# Replacements in an antibody Fv against a PhoP family transcriptional regulator

The target was a PhoP family transcriptional regulator from Actinomycetes: MLAVQDVRLDPSTRQVWRGEREIRLSRKEFQLLHALMARPDDIVTRGELMADVWQTSFYTNSKTIDVHLGWLRRKLDDDPRNPTLITTHRGRGLRFESAAPVPG

The starting Fv (chains numbered sequentially, with heavy residues prefixed H:, light residues L: and target residues unprefixed): VH: EVQLVQSGAEVKKPGSSVKVSCKASGGSFRDSSFSWVRQAPGQGLEWMGVIVAFQDVTNYAQKFQGRVTITADESTSTAYMELSSLRSEDTAVYYCARKDHHTGSETSWGQGTLVTVSS VL: NFMLTQPHSVSESPGKTVTISCTRSSGSIDNDDVQWYQQRPGSAPTTVIYEDSRRPSGVPDRFSGSIDSSSNSASLTISGLKTEDEADYYCQSEGNDIHEMVFGGGTKLTVL

The two are predicted to dock like this:
């Protein structure tokens, strides 16, 4: 069981919760979230995500990650304009925050 | 309850275009992706492409790249597939397939649209 | 990318059990949810299994789906076969690109 902020993820059952609310994810959304929550506060590169989740060496334009991140954020109520859970680090990758970022 | 109703059968000449519609009811149109899948007589299912409605992102199978255009109109809850430069080999039943990403990953299928390409 | 391989045809008697295999050529079968579609002659496909083993409402519990990680395959099992189960069956998994659908070649089930 991984737990970061109020998000819990059970790899054995593929269940996810935000607070008390169970969140239903597709397999790719789950795998994306799992890869990020396994390394909180670390930037997970787009290359690592393509290799680990999509089992491919590269997308030079990792659009599939952004599509699935969009679904994931929507289901987690993580506002893409002011995210508190998953942040995008342009040119580097994605990071699951152990604590909500300070508003800019 | 999700339902997909496609436009009626069409007979087309080689070199022309066809545009098939897929009207969705039930669920959230914006939270859906719509794939187009065709089936030639006596053959299996062939994926043509998809549109992710809320992100307006398309992805086309390489075989159809340059000939297929998939669009979605949220105001009418309708997805479209247009195939250009038709050939006799394009004679098939064309299906829309919807996946609602908010409520689950169950696929719903339209009834199919027969497109016949003959001179 | 990967392929999904199904037997071309299977047959079995009413009341018996049949299993249709779906083997993934590369990458793990566990990476993507497997769907199963039934297509009766002259009809559109309908979903009988999604998310590997879930049944849509209205699909009888004699339809079941399973995954075998060691053989890198998915299976559709239909118990208590009825003549109305005679159809083509397709497995499907998501491909490496945005919501790409990868279909197996299909299996014709004959109920004798």
């Amino acid at each position: 069981m991984l737990a970061v902020q109020d998000v819990r993820l059970d790899p054995s059952t593929r269940q996810v919760w935000r607070g008390e609310r169970e969140i239903r994810l597709s397999r790719k959304e789950f795998q994306l979230l799992h890869a990020l929550m396994a390394r909180p506060d670390d930037i997970v590169t787009r290359g690592e995500l393509m290799a680990d989740v999509w089992q491919t060496s590269f997308y030079t334009n990792s659009k599939t990650i952004d599509v699935h991140l969009g679904w994931l954020r929507r289901k987690l109520d993580d506002d893409p304009r002011n995210p508190t859970l998953i942040t995008t680090h342009r040119g580097r990758g994605l990071r699951f925050e152990s604590a909500a970022p300070v508003p800019g | 309850e999700v339902q997909l109703v496609q436009s009626g059968a069409e007979v087309k000449k080689p070199g022309s275009s066809v545009k098939v519609s897929c009207k969705a009811s039930g669920g959230s149109f914006r939270d859906s992706s719509f794939s187009w899948v065709r089936q030639a007589p006596g053959q299996g299912l062939e994926w043509m492409g998809v549109i992710v409605a809320f992100q307006d992102v398309t992805n086309y199978a390489q075989k159809f790249q340059g000939r297929v255009t998939i669009t979605a109109d949220e105001s009418t809850s309708t997805a479209y597939m247009e195939l250009s430069s038709l050939r006799s080999e394009d004679t098939a039943v064309y299906y829309c397939a919807r996946k609602d990403h908010h409520t689950g990953s169950e696929t719903s299928w339209g009834q199919g649209t027969l497109v016949t390409v003959s001179s | 990318n990967f392929m999904l391989t199904q037997p071309h045809s299977v047959s079995e008697s009413p009341g018996k059990t049949v299993t249709i295999s779906c083997t993934r050529s590369s990458g793990s079968i566990d990476n993507d949810d497997v769907q199963w579609y039934q297509q009766r002659p002259g009809s559109a496909p309908t979903t009988v299994i999604y998310e590997d083993s879930r049944r849509p409402s209205g699909v009888p519990d004699r339809f079941s789906g399973s995954i075998d990680s060691s053989s890198n395959s998915a299976s559709l099992t239909i118990s208590g076969l009825k003549t109305e189960d005679e159809a083509d069956y397709y497995c499907q998994s998501e491909g490496n690109d945005i919501h790409e659908m990868v279909f197996g070649g299909g299996t014709k089930l004959t109920v004798l």

All structures and shifts in binding described here came from computation, and none was measured.

Step 1. The replacement H:D31I, in CDR-H1, removed an aspartate that formed a salt bridge with R74. On the prediction, I'd call it a loser for binding, so the starting design remained the parent. The isoleucine rested against W71 and R74, but this nonpolar contact apparently did not repay the loss of the charge pair.

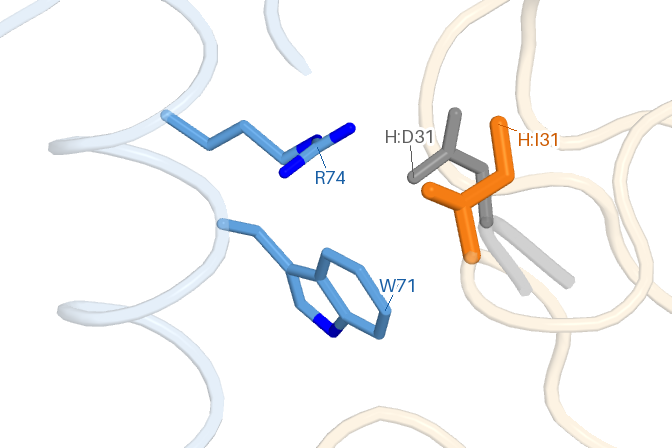
H:D31I beside W71 and R74, with the old side chain in gray, the new one in orange and target residues in blue. These views use one predicted model apiece and draw its polar contacts as dashes; the text counts only contacts that most of the models share.

Step 2. L:N31V changed a CDR-L1 asparagine that lay against Q55, hydrogen-bonded to it, and made backbone hydrogen bonds to K28 and Q31. With this replacement, the modelled complex stayed about as strong as before, and the parent was kept. Valine preserved the K28 bond and the Q55 packing but lost the other bonds, while H:V57 left V67. Those lost contacts probably contributed little.

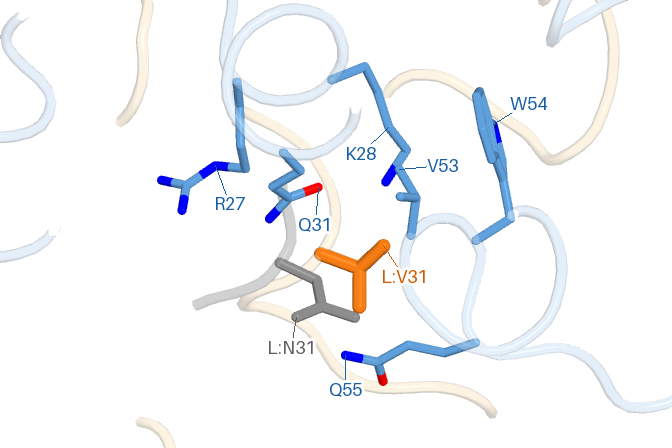
L:N31V with target residues including K28, Q31 and Q55.

Step 3. In CDR-H2, H:Q55D replaced a glutamine that touched V67 and hydrogen-bonded to its backbone. Predicted binding was far worse than that of the parent, and the replacement was dropped. The variant could not be placed reliably on the target, so its contacts were unknown. Aspartate is shorter and lacks glutamine's hydrogen-bond donor, and its charge may have been unwelcome near V67 and D66.

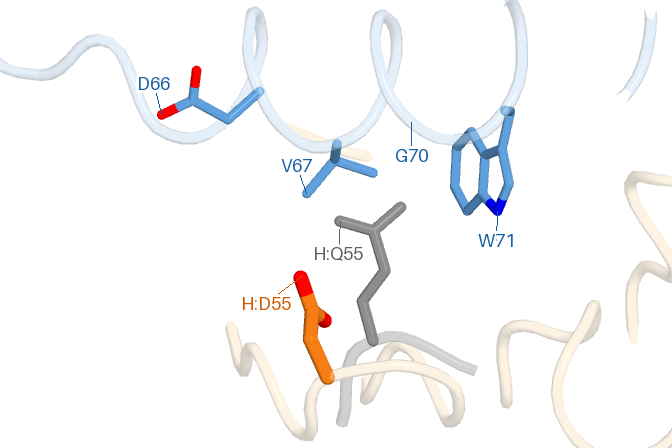
H:Q55D shown with D66, V67, G70 and W71.

Step 4. L:D32A took away the CDR-L1 carboxylate that paired with K28. Here the computed call was that binding stayed flat, leaving the parent in place. Alanine only grazed R27, and packing was lost between H:V52 and V67 and between L:D33 and R27. A new hydrogen bond from L:N31 to K28 may have offset the missing salt bridge.

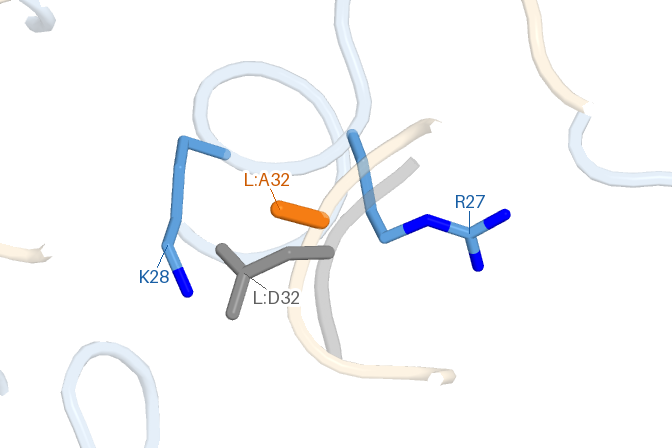
L:D32A near R27 and K28.

Step 5. L:N96L altered a CDR-L3 asparagine that just brushed W54. Computed against the parent, the outcome was flat for binding, and leucine was not adopted. It found a contact with Y59, while L:D33 lost its salt bridge with R14. The two changes may have cancelled, or neither mattered much.

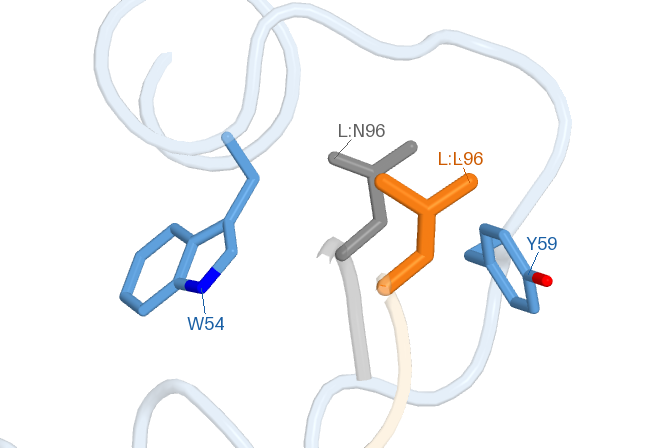
L:N96L with W54 and Y59.

Step 6. In CDR-H3, H:H102M replaced a histidine that scarcely reached K75. The predicted binding call was a gain, and this variant became the parent. Methionine lay against W71, R74 and K75, although the salt bridge from L:D33 to R14 disappeared. Its flexible, uncharged side chain probably suited the surface formed by the tryptophan ring and the aliphatic stems of the two basic residues.

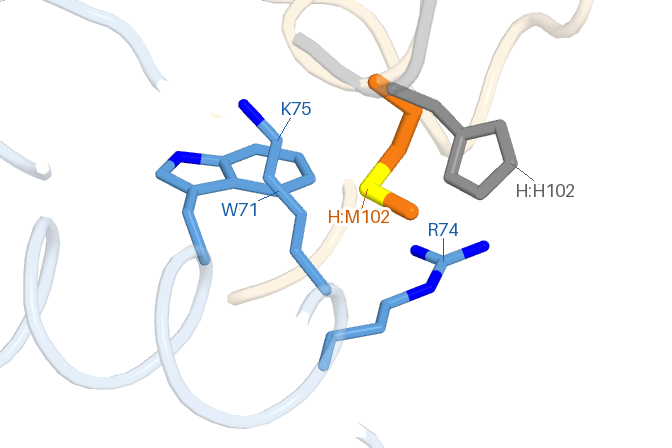
H:H102M beside W71, R74 and K75.

Step 7. H:T103E put an acid at the next CDR-H3 position, where threonine made only glancing contact with R24. Going by the model, I'd call it neutral for binding, and threonine stayed. Glutamate also hardly touched R24 and formed no salt bridge, suggesting that an opposite charge offers little unless it is positioned to pair.

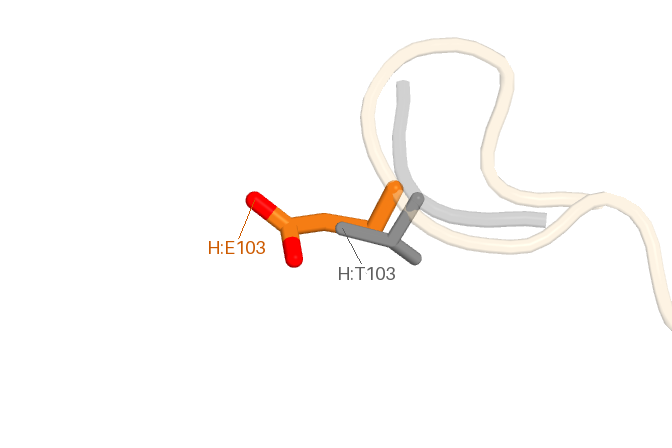
H:T103E, with no target residue near enough to be drawn.

Step 8. H:G104F added an aromatic ring to CDR-H3 in place of a glycine that skimmed R24. The complex was predicted to hold about as well as before, so the parent did not change. Phenylalanine leaned on R24 and L25, but L:N31 lost its backbone bond to K28 and L:D33 its packing on R27. The bulky ring may simply have traded contacts in one place for contacts in another.

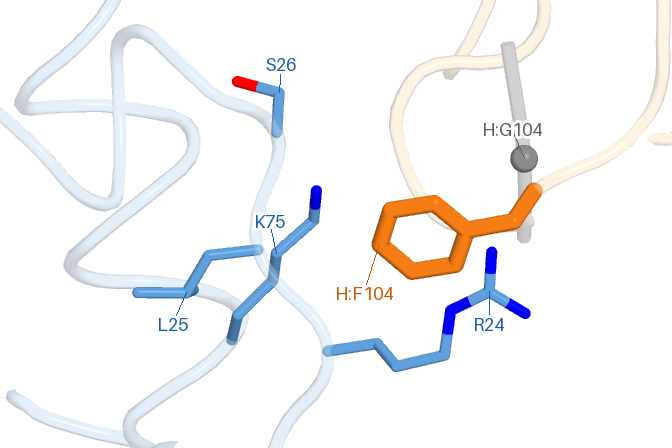
H:G104F with R24, L25, S26 and K75.

Step 9. H:M102R exchanged the CDR-H3 methionine lying across W71, R74 and K75 for arginine. Modelled binding was worse than that of the parent, and methionine was retained. Arginine lost that packing and brought a positive charge close to R74, so repulsion and poorer fit were both likely contributors.

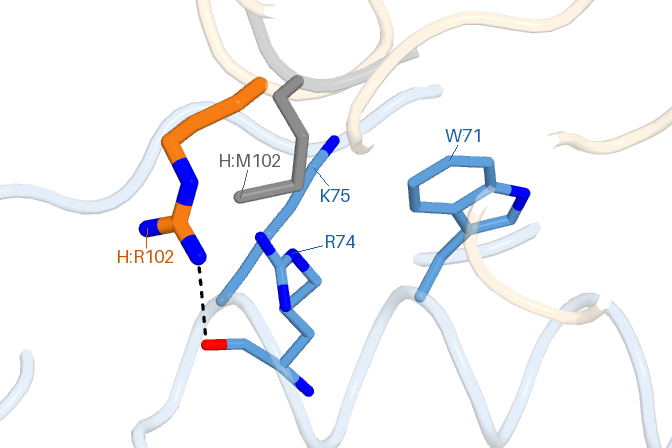
H:M102R beside W71, R74 and K75.

Step 10. H:Q55F placed a phenylalanine at the CDR-H2 site where glutamine contacted V67 and bonded to its backbone. Here the prediction was that binding went up, and the replacement joined H:H102M in the parent. The ring covered V67, G70 and W71, while L:D33 lost its packing on R27. Because glycine has no side chain, G70 probably left room for a flat ring against the helix. The hydrogen bond was evidently replaceable by broad nonpolar contact, which the aspartate of step 3 could not have supplied.

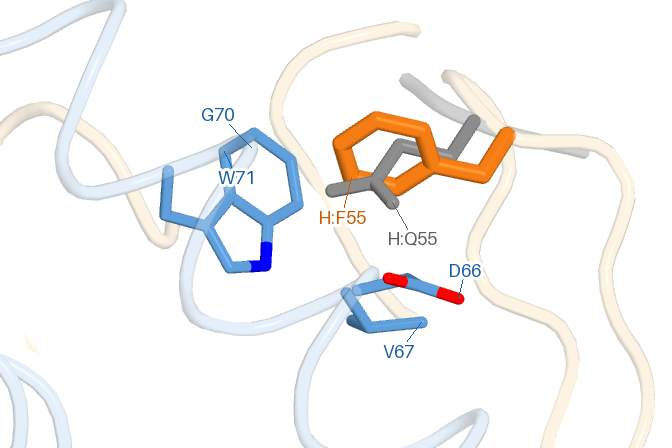
H:Q55F shown with D66, V67, G70 and W71.

Step 11. In CDR-L3, L:H99R replaced a histidine that sat against V67 and H68 and hydrogen-bonded to W71. Compared with the parent, the computed outcome was flat, and histidine was kept. Arginine packed against W71 alone, and H:M102 lost its contact with that ring. New packing of H:V57 on K63 and L:D33 on R27 may have balanced the losses.

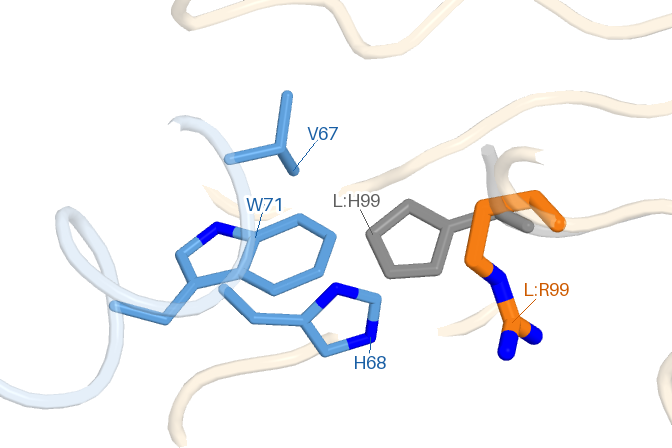
L:H99R with V67, H68 and W71.

Step 12. H:H101F changed a CDR-H3 histidine that pressed on W71 and made a backbone hydrogen bond to K75. The predicted binding call was a loss, and the replacement was discarded. Phenylalanine kept both interactions, and only a contact between L:R54 and R24 disappeared, so the contacts did not readily explain the result. Histidine's smaller size or polarity may have mattered.

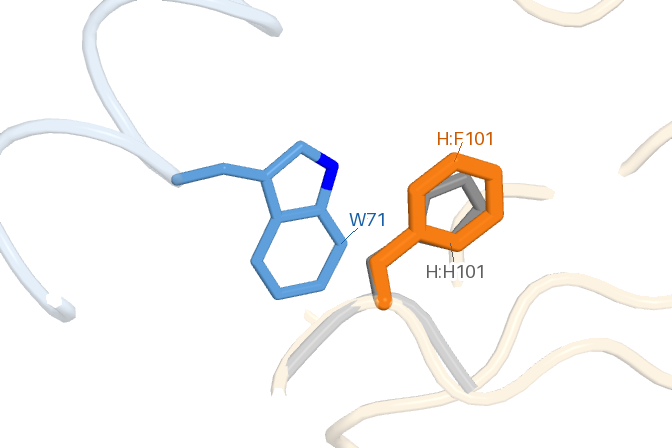
H:H101F next to W71.

Step 13. H:V52I added one carbon to a CDR-H2 valine in contact with W71. I'd call this neutral for predicted binding, and the parent kept valine. Isoleucine reached V67 as well as W71, and L:D33 regained its salt bridge with R14. The site seemed to accept either branched side chain, with no clear reward for the extra contacts.

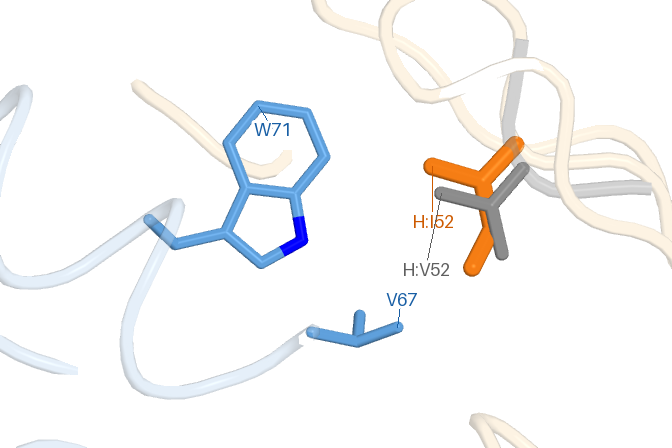
H:V52I near V67 and W71.

Step 14. H:M102L substituted leucine for the CDR-H3 methionine that spanned W71, R74 and K75. Owing to this replacement, the modelled complex weakened, so methionine stayed. Leucine touched R74 and K75 but missed W71, and the return of the salt bridge from L:D33 to R14 did not compensate. Hydrophobicity alone seemed insufficient, and methionine's longer, unbranched shape probably fitted better.

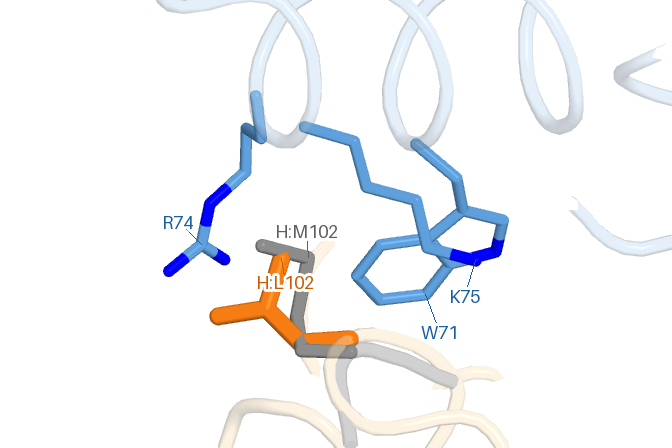
H:M102L beside W71, R74 and K75.

Step 15. H:G104N introduced an amide at the CDR-H3 glycine, which had no consistent target contact in this parent. Predicted binding was better than that of the parent, and the replacement was carried forward. Asparagine nestled against R24 and hydrogen-bonded both to its backbone and to K75. H:T103 gained a backbone bond to R24 and L:D33 recovered its packing on R27, while L:R54 stopped packing on R24. The amide probably helped by bridging a target loop and helix through bonds that the phenylalanine side chain of step 8 could not form.

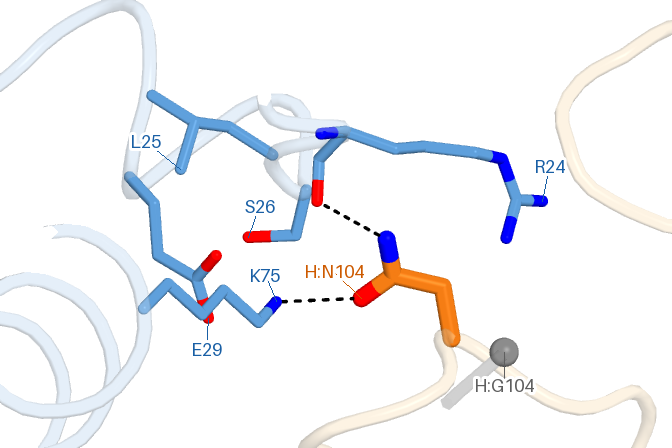
H:G104N with R24, L25, S26, E29 and K75.

The best design in the series combined H:Q55F, H:H102M and H:G104N. Its interface was modelled with confidence, and it was predicted to bind far better than the starting Fv.

Its sequence: VH: EVQLVQSGAEVKKPGSSVKVSCKASGGSFRDSSFSWVRQAPGQGLEWMGVIVAFFDVTNYAQKFQGRVTITADESTSTAYMELSSLRSEDTAVYYCARKDHMTNSETSWGQGTLVTVSS VL: NFMLTQPHSVSESPGKTVTISCTRSSGSIDNDDVQWYQQRPGSAPTTVIYEDSRRPSGVPDRFSGSIDSSSNSASLTISGLKTEDEADYYCQSEGNDIHEMVFGGGTKLTVL

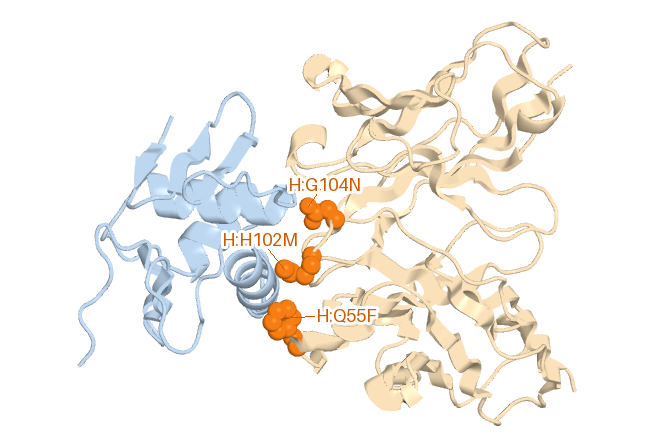
The whole final complex, with the target in pale blue, the binder in pale orange and the side chains that differ from the start as orange spheres.

Against this target, the predictions favored close, uncharged packing along the helical face from V67 to K75, centered on W71. That meant an aromatic ring at H:55, over G70 and W71, and a long, flexible, nonpolar side chain at H:102. H:V52, H:F54, L:I98 and L:H99 added further contacts on the same helix. Polar residues were preferred at particular sites: aspartate at H:31 to pair with R74, histidine over phenylalanine at H:101, and a small amide at H:104 to link the R24 backbone with K75.

In the final model, light-chain acids met a basic patch, with L:E51 on R24, L:D33 and L:D52 on R27, and L:D32 on K28. Only the last of these was varied, and it appeared dispensable. The predictions disfavored aspartate at H:55 most strongly, and also arginine or leucine at H:102 and isoleucine in place of the H:31 salt bridge. Extra hydrophobic bulk at H:52, H:104 or L:96 brought no expected benefit, so an added contact was not in itself a sign of tighter predicted binding.